# Nanobody design against a bacterial Hcy-binding domain-containing protein

Target, Hcy-binding domain-containing protein: MISPEEAIAVARAGKAVRESLPIVVNLTYEPTPRGPRTMMGTSPERFIQMLTEQGVNVDAVGTNCGTGADDMAPVVSALRDCTDLPIVAYPNAGMPRMQNGVAVYDESPEVFSEKAAKLVDAGATMVGGCCGTTPKHIQHLCRRLADVR

Starting nanobody, numbered sequentially along the chain: EVQLVESGGGLVQPGGSLRLSCAASGVTGRVTRMGWFRQAPGKGREFVATHRTYEDEERTNYADSVKGRFTISRDNAGNSVYLQMNSLRAEDTAVYYCLFELRLSGGSYRRPTYWGQGTQVTVSS

Folding the sequences together gives this model.
């Protein structure tokens, strides 16, 4: 898993190649008693501050994987508190369980779509799916979000 | 149509104070987030302060560069947001923009965001 420092360095290199290149930086955060943190202990707020301090202009920030949408909502909320950038969220289809040494994700399309749509309430601009999601999971999410049509 | 009008900018000496105001009209739905961002010449738009409601909890957040000097507040009756800026420094010079984010009624997941026209703050001796 890439560190926040490495993510910023890659983003800077991408912009150096072509300034118009759209760059999205997603990190994986885990829940902790003090709020969500990367493995290196970086909070969403601290990551946004690092981008500002280093003058790196990215086009979106976000998070993926880790656990399911419920654990992802605090990450999205913390990002939204401190940036106007688009926020991208790609949750897993529920918490993994091990079956014969393989991770299995059992969250149904209906439950997934309900939880993932709540990430919009937390501040997400784009919501999709990561481990364990199928076309049915995304279809149900799209239907739920299309209520403004 | 939602319209945001900023006021209160101007020229001020270092160490001085200014109070920015932003009034929203035409609001349909609930205001879920209000904030202030700024843009200095040749730079991108930078976060300054936000106030938002999430899960019935009101939250404020400030950029590290302004903590202790700037205070965001709101008028519950008027859909207005304010930024009290104290102990101003030359590096605070920028165009300041207010932001409102709404949650539309009727079960919509859309969260439209509206920006003001900007007000110039210049800190110079």
């Amino acid at each position: 898993m890439i560190s926040p420092e490495e993510a910023i360095a890659v983003a800077r290199a991408g912009k150096a190649v072509r300034e118009s290149l759209p760059i999205v930086v997603n990190l994986t955060y885990e829940p902790t008693p003090r709020g969500p943190r990367t493995m290196m202990g970086t909070s969403p707020e601290r990551f946004i501050q690092m981008l500002t301090e280093q003058g790196v202009n990215v086009d979106a920030v976000g998070t993926n994987c880790g656990t399911g949408a419920d654990d992802m909502a605090p990450v999205v909320s913390a990002l939204r508190d401190c940036t106007d950038l688009p926020i991208v969220a790609y949750p897993n289809a529920g918490m993994p369980r091990m079956q014969n040494g393989v991770a299995v994700y059992d969250e149904s399309p209906e439950v997934f779509s309900e939880k993932a749509a709540k990430l919009v309430d937390a501040g997400a601009t784009m919501v999709g799916g990561c481990c364990g999601t199928t076309p049915k999971h995304i279809q149900h999410l799209c239907r739920r979000l299309a209520d403004v049509r | 149509e939602v319209q945001l009008v900023e006021s209160g900018g101007g020229l001020v000496q270092p160490g001085g104070s200014l109070r920015l105001s932003c009034a929203a009209s035409g609001v349909t739905g609930r205001v879920t987030r209000m904030g202030w961002f700024r843009q200095a010449p040749g730079k991108g738009r930078e976060f300054v302060a936000t106030h938002r409601t999430y899960e019935d909890e009101e939250r404020t957040n400030y950029a590290d560069s302004v903590k202790g000097r700037f205070t965001i507040s709101r008028d519950n009756a008027g859909n207005s947001v304010y930024l009290q800026m104290n102990s101003l420094r030359a590096e605070d010079t920028a165009v300041y923009y207010c932001l409102f984010e709404l949650r539309l009624s009727g079960g919509s997941y859309r969260r439209p965001t509206y920006w003001g026209q900007g007000t110039q703050v210049t800190v110079s001796s």

All structures here are computed, and every reported effect rests on a predicted interface, not on a measurement.

1. The T50H/R52Y variant, set against the starting design, is predicted to be a weaker binder. In the starting CDR2, T50 hydrogen-bonds to the backbone of target D81, while R52 forms a salt bridge with D81 and hydrogen-bonds to target S77 and A122. The variant has no reliable pose. Two aromatic rings may fit this polar patch poorly, but their effects cannot be separated.

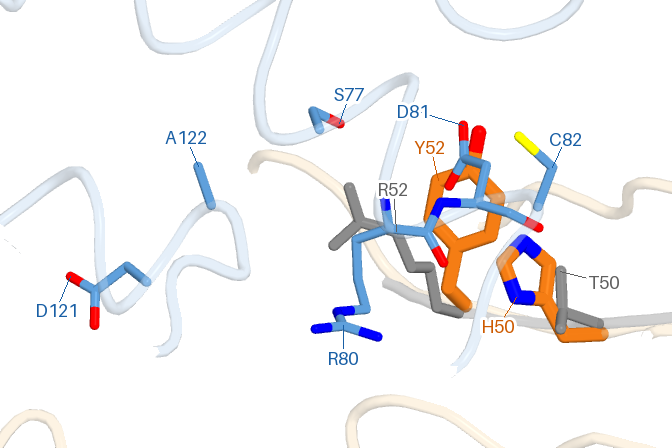
T50H/R52Y laid onto the earlier pose near target S77, R80 and D81, with old side chains gray, new ones orange and target residues blue. Dashes in these pictures mark polar contacts in a single prediction; the text goes by what most predictions agree on, which may be fewer bonds.

2. With Y54S/S108R/R111I, the binder is predicted to grip the target far worse, and it cannot be placed with confidence. Y54 in CDR2 originally rests against target S77, D121 and A122. In CDR3, S108 lies against target V148, and R111 hydrogen-bonds to the backbone of target V120 and D121. Isoleucine cannot make those side-chain bonds, though any of the mutations could be responsible.

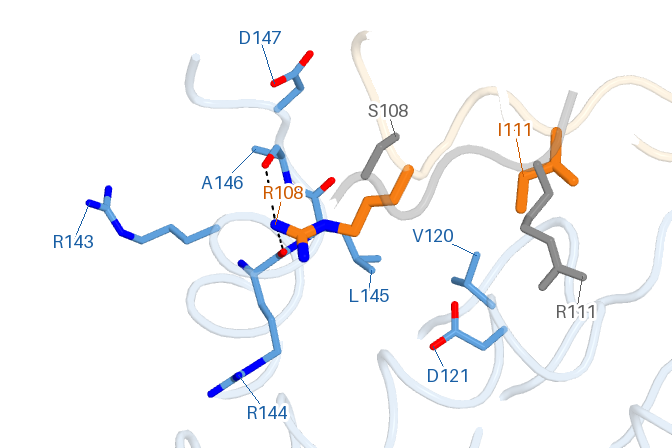
S108R and R111I near target V120, D121, R144 and L145.

3. If Y109R/R110V goes ahead, the starting design is expected to be roughly matched as a binder. Y109 in CDR3 packs against target A117, V120 and L145. Arginine keeps the L145 contact, hydrogen-bonds to the A117 backbone and forms a salt bridge with target D121, while V110 gives up R110's contact with target V148. Polar gains may offset lost packing. The starting design remains the current lead.

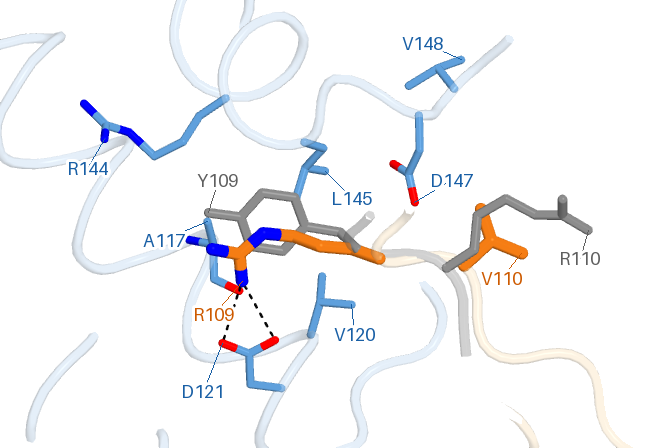
Y109R/R110V beside target A117, V120, D121, L145 and V148.

4. Once R33L/E101T is introduced, the predicted interaction weakens sharply, leaving no dependable pose. R33 in CDR1 lies against target R80 despite their like charges, and E101 in CDR3 only grazes that residue. Removing the charge clash might look helpful, but leucine also removes arginine's reach and hydrogen bonding, and the nearby negative charge of E101 goes at the same time.

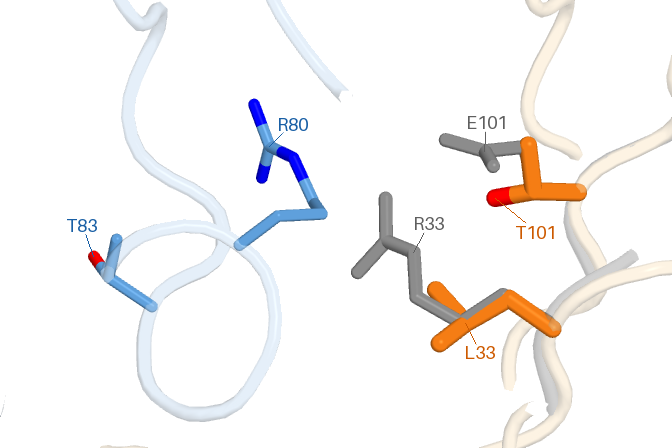
R33L/E101T laid onto the earlier pose, with target R80 and T83.

5. Y54Q/Y109D seems to diminish predicted affinity. Both tyrosines lie against the target helix that runs through A117 to A122, and without them the model finds no convincing pose. Aspartate at 109 would offer little to the nonpolar target side chains V120 and L145, and would bring negative charge near target D121. That is a plausible cost, although Y54Q may contribute.

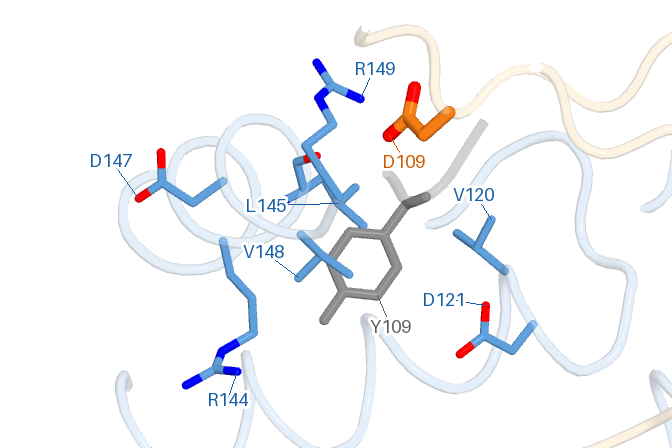
Y109D near target V120, D121, R144 and L145.

6. The T50I/R110G/T113R variant is predicted to be a stronger binder than the starting design and becomes the current lead. T113 in CDR3 has no stable contact, whereas R113 lies along target R80, hydrogen-bonds to the T83 backbone and forms a salt bridge with D84. That acidic partner probably compensates for the like charge of R80. I50 trades a hydrogen bond for packing on target D81, and G110 merely brushes target V120. Elsewhere, binder R33 gains a salt bridge with D81 and a bond to the target S77 backbone, as binder R52 loses its bonds to S77. The gain belongs to the mutations as a set.

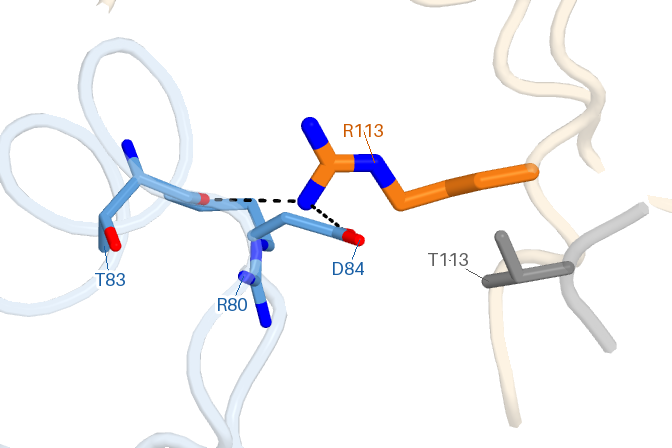
T113R beside target R80, T83 and D84.

7. With I50V/G106Q/R113I, the binder is predicted to grip the target worse than the current lead does. V50 still packs against target D81, and Q106 in CDR3 hardly reaches target R149. I113 touches target D84 but can form neither the salt bridge nor the bond to T83. Binder R33 also shifts toward the backbone of target R80 and T83, losing its salt bridge with D81. The lost charge pairs are the likeliest explanation.

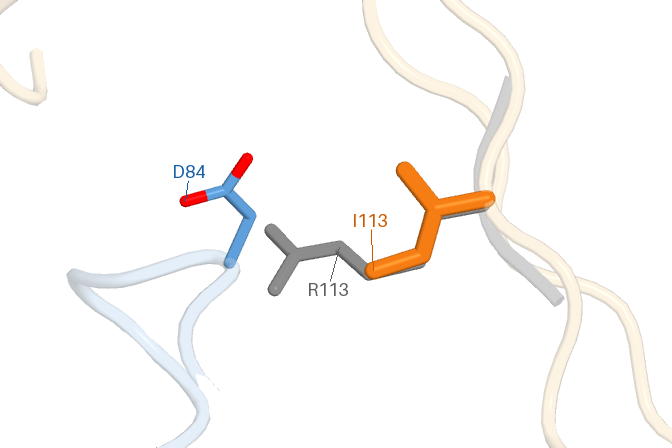
R113I beside target D84, with the old binder laid onto the new pose.

8. If Y54N/R103Q/R113N goes ahead, the current lead is expected to remain by far the better binder. The variant yields no trustworthy pose. R103 in CDR3 pairs with target D121, R113 pairs with target D84, and Y54 rests on target D121 and A122. Neutral amides can hydrogen-bond but cannot replace a salt bridge, so the two acidic sites probably lose their anchors together.

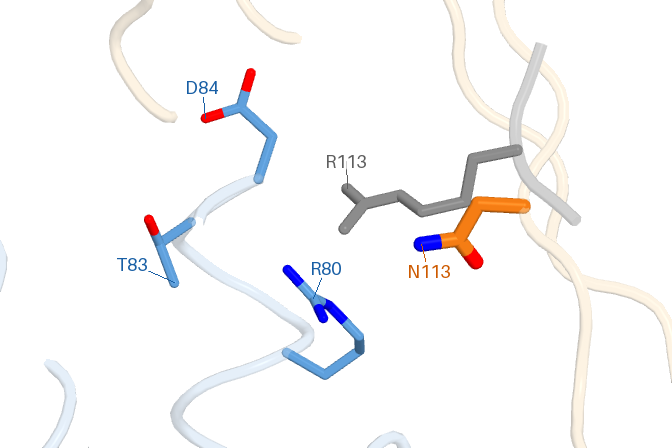
R113N near target R80, T83 and D84.

9. Once R33L/Y54H is introduced, the modelled interaction weakens greatly and the pose becomes uncertain. In the current lead, R33 bonds to the target S77 backbone, lies against R80 and pairs with D81. Leucine could offer only packing, while histidine at least keeps a ring at 54. R33L has now fared badly with two different partners, which casts suspicion on it without isolating it.

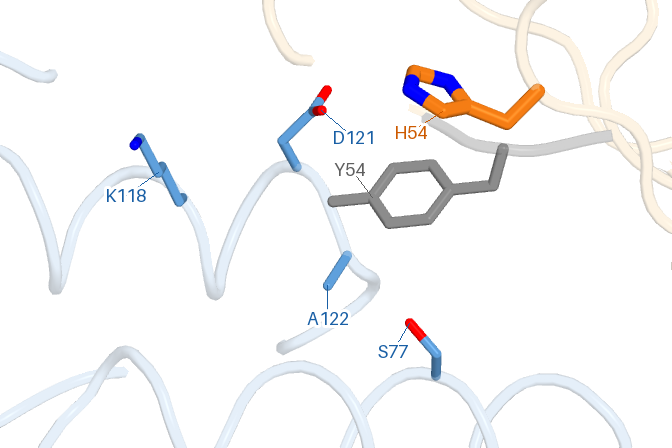
Y54H laid onto the earlier pose near target S77, K118, D121 and A122.

10. R52N/Y54S/G106D seems to enhance predicted affinity, and this variant becomes the current lead. N52 replaces the salt bridge to target D81 with a hydrogen bond. S54 has no lasting contact, and D106 only skims target V148. Binder R59 in CDR2 now pairs with D81, and both it and binder R33 hydrogen-bond to target S77. Smaller CDR2 side chains may leave these arginines more room. Y54S also appears in variant 2, so the tyrosine is dispensable, at least in this setting.

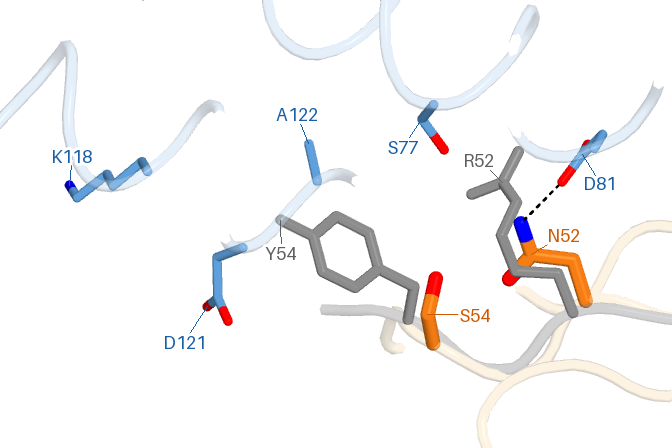
R52N and Y54S near target S77, D81, D121 and A122.

11. The R33Y/S108V/Y109L variant, set against the current lead, is predicted to be a much weaker binder, with no reliable pose. Tyrosine at 33 cannot form the salt bridge with target D81. Y109 by now spreads across target A117, V120, D121, R144, L145 and R149, a surface that leucine is probably too small to cover. S108 has only a glancing contact with R149, so suspicion falls mainly on the other two positions.

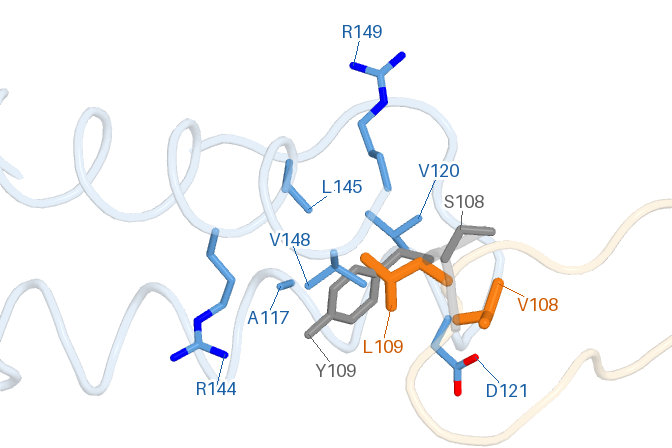
S108V and Y109L near target A117, V120, L145 and R149.

12. With E101F/G107D/G110D, the binder is predicted to grip the target far worse. The original CDR3 residues touch the target only lightly: E101 at R80, G107 at V148 and R149, and G110 at V120 and D121. None of the replacements makes a stable contact. The pose shifts, and binder N61 loses a hydrogen bond to target D81 while Y109 leaves target D121. The glycines may allow a loop shape that aspartate disfavors, and D110 would add negative charge near D121.

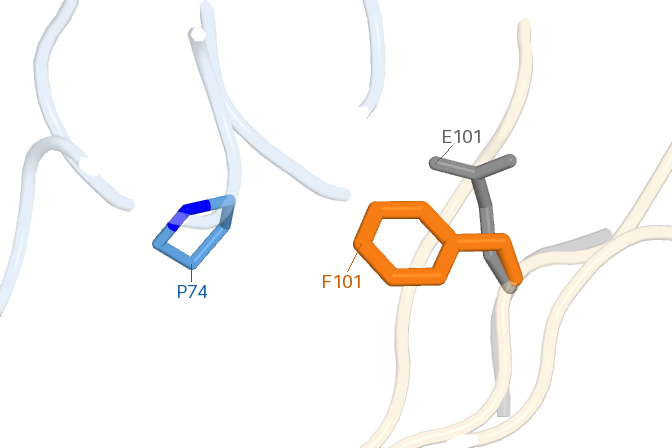
E101F near target P74, with the old binder laid onto the new pose.

13. If R111A/P112D goes ahead, the current lead is expected to be outperformed, and this variant takes its place. R111 gives up its packing and backbone hydrogen bond at target D121, and neither A111 nor D112 holds a contact. The gains lie elsewhere. Binder R103 now bonds to the D121 backbone, R33 reaches the backbone of target A122, and framework F47 packs against target D81. Removing a long side chain and a rigid proline may let CDR3 settle closer.

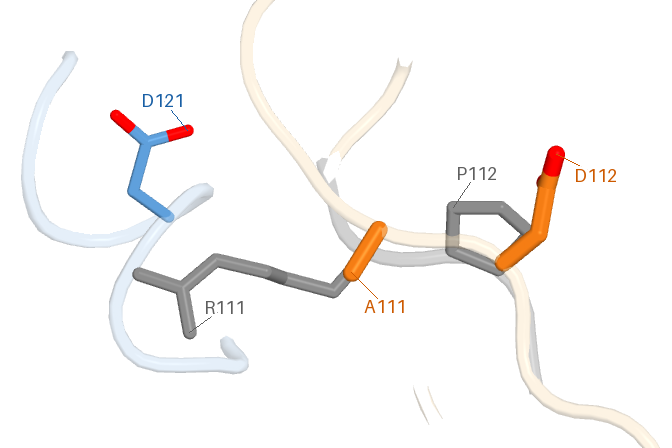
R111A/P112D near target D121.

14. Once G107D/G110L is introduced, the predicted interaction weakens. In the current lead, the G107 backbone hydrogen-bonds to target R149, and the G110 backbone to target D121. D107 and L110 lose these bonds and merely graze target V148 and V120, respectively. Binder S108 loses its backbone bond to R149 too. This stretch appears to bind through its main chain, which added side chains may hold away from the target.

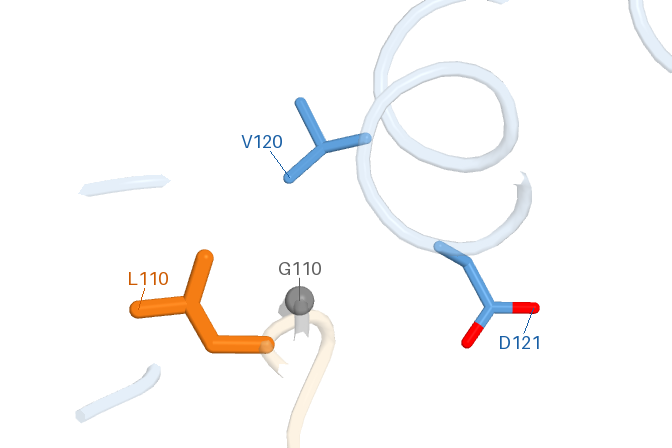
G110L beside target V120 and D121.

15. R33A/I50T/D106E seems to diminish predicted affinity severely, and no credible pose remains. Alanine strips away R33's hydrogen bonds to target S77 and A122, its packing on R80 and its salt bridge with D81. I50T restores the starting residue beside D81, and D106E is a conservative change at the edge of the interface. R33A is therefore the most plausible cause.

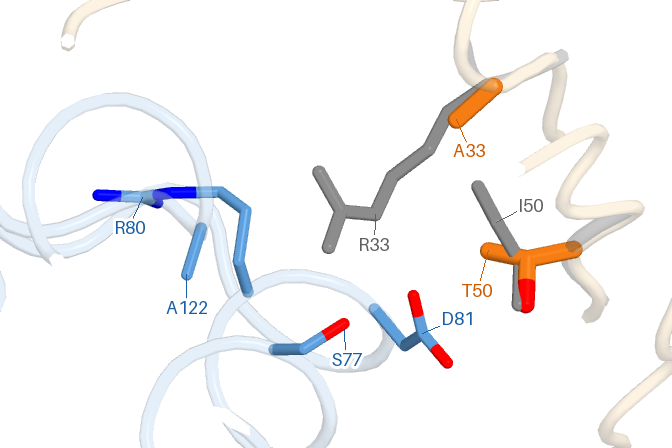
R33A and I50T laid onto the earlier pose near target S77, R80, D81 and A122.

16. The S54R/G110M variant is predicted to be a much weaker binder than the current lead. Its new contacts look attractive: where S54 scarcely meets target S77, R54 forms a salt bridge and a hydrogen bond with target D121, and M110 packs against target V120. However, G110's backbone bond to D121 disappears, as do R103's bond to the D121 backbone and G107's bonds to target R149. The new side chains may displace a better CDR3 arrangement.

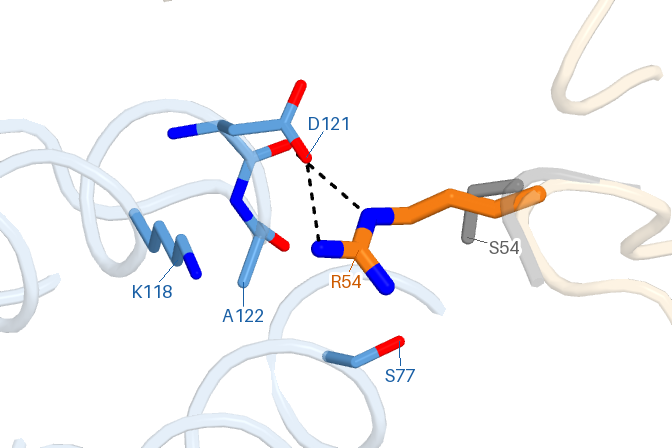
S54R near target S77, K118, D121 and A122.

17. With R33K/R59I/R113T, the binder is predicted to grip the target far worse and has no dependable pose. R33 and R59 both engage target S77 and D81, and R113 pairs with target D84. Lysine keeps the charge at 33 but lacks arginine's broad, flat hydrogen-bonding group, while isoleucine and threonine remove the charge entirely. With all three changed, lysine alone cannot be judged.

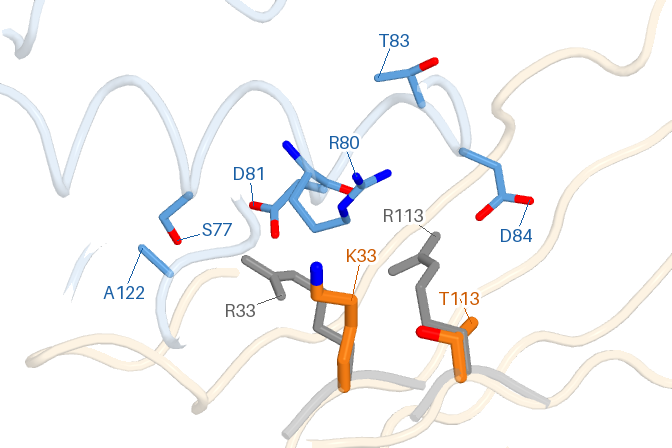
R33K and R113T laid onto the earlier pose near target S77, R80, D81 and D84.

18. If N52R/A111I/D112R goes ahead, the current lead is expected to be about matched, and it stays in place. R52 exchanges asparagine's hydrogen bond for a salt bridge with target D81, I111 packs against target R80 and G123, and R112 stays clear of the target. Binder R59 loses its own salt bridge with D81, and both R59 and R33 lose a hydrogen bond to target S77. The arginines at 52 and 59 may be competing for one site.

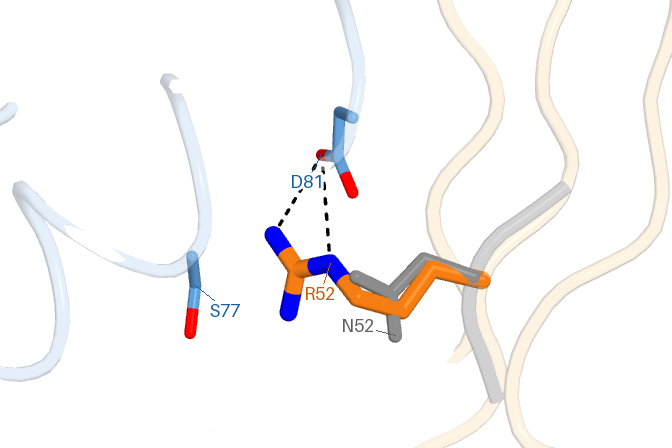
N52R beside target S77 and D81.

The best design overall is variant 13, which carries T50I/R52N/Y54S/G106D/R110G/R111A/P112D/T113R. It is predicted to bind far better than the start, with a confidently modelled interface.

Final sequence: EVQLVESGGGLVQPGGSLRLSCAASGVTGRVTRMGWFRQAPGKGREFVAIHNTSEDEERTNYADSVKGRFTISRDNAGNSVYLQMNSLRAEDTAVYYCLFELRLSDGSYGADRYWGQGTQVTVSS

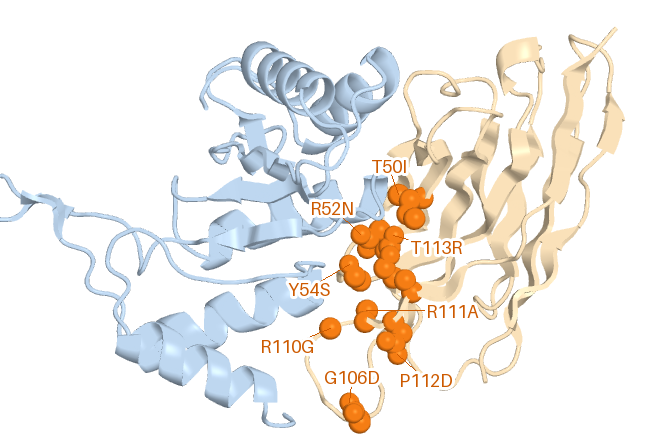
The whole final complex, with the target pale blue, the binder pale orange and side chains that differ from the start as orange spheres.

The predictions favor a binder that meets the target's acidic residues D81, D84 and D121 with well-placed arginines. Binder R33 and R59 serve D81 and nearby S77, R113 serves D84, and R103 serves D121. R33 has the most consistent support, since every variant that replaces it loses its pose, although none changes it alone. Around D81, I50 supplies packing and N52 a hydrogen bond, and restoring arginine at 52 brings no evident gain.

Binder position 109 suits a long or broad side chain over target A117, V120 and L145. Tyrosine is retained, and arginine is tolerated in the starting design alongside R110V. Framework F37, F47 and W115 provide aromatic packing along target D81 to D84, while framework E46 and D64 meet target T52 and R46, respectively. None of these framework positions is varied here.

The predictions also favor glycine at binder positions 107 and 110, where the main chain bonds to target R149 and D121, and they accept small residues at 54 and 111. They argue against removing the anchoring arginines, placing aspartate at 107, 109 or 110, and adding bulk that wins a local contact at the expense of the CDR3 backbone bonds.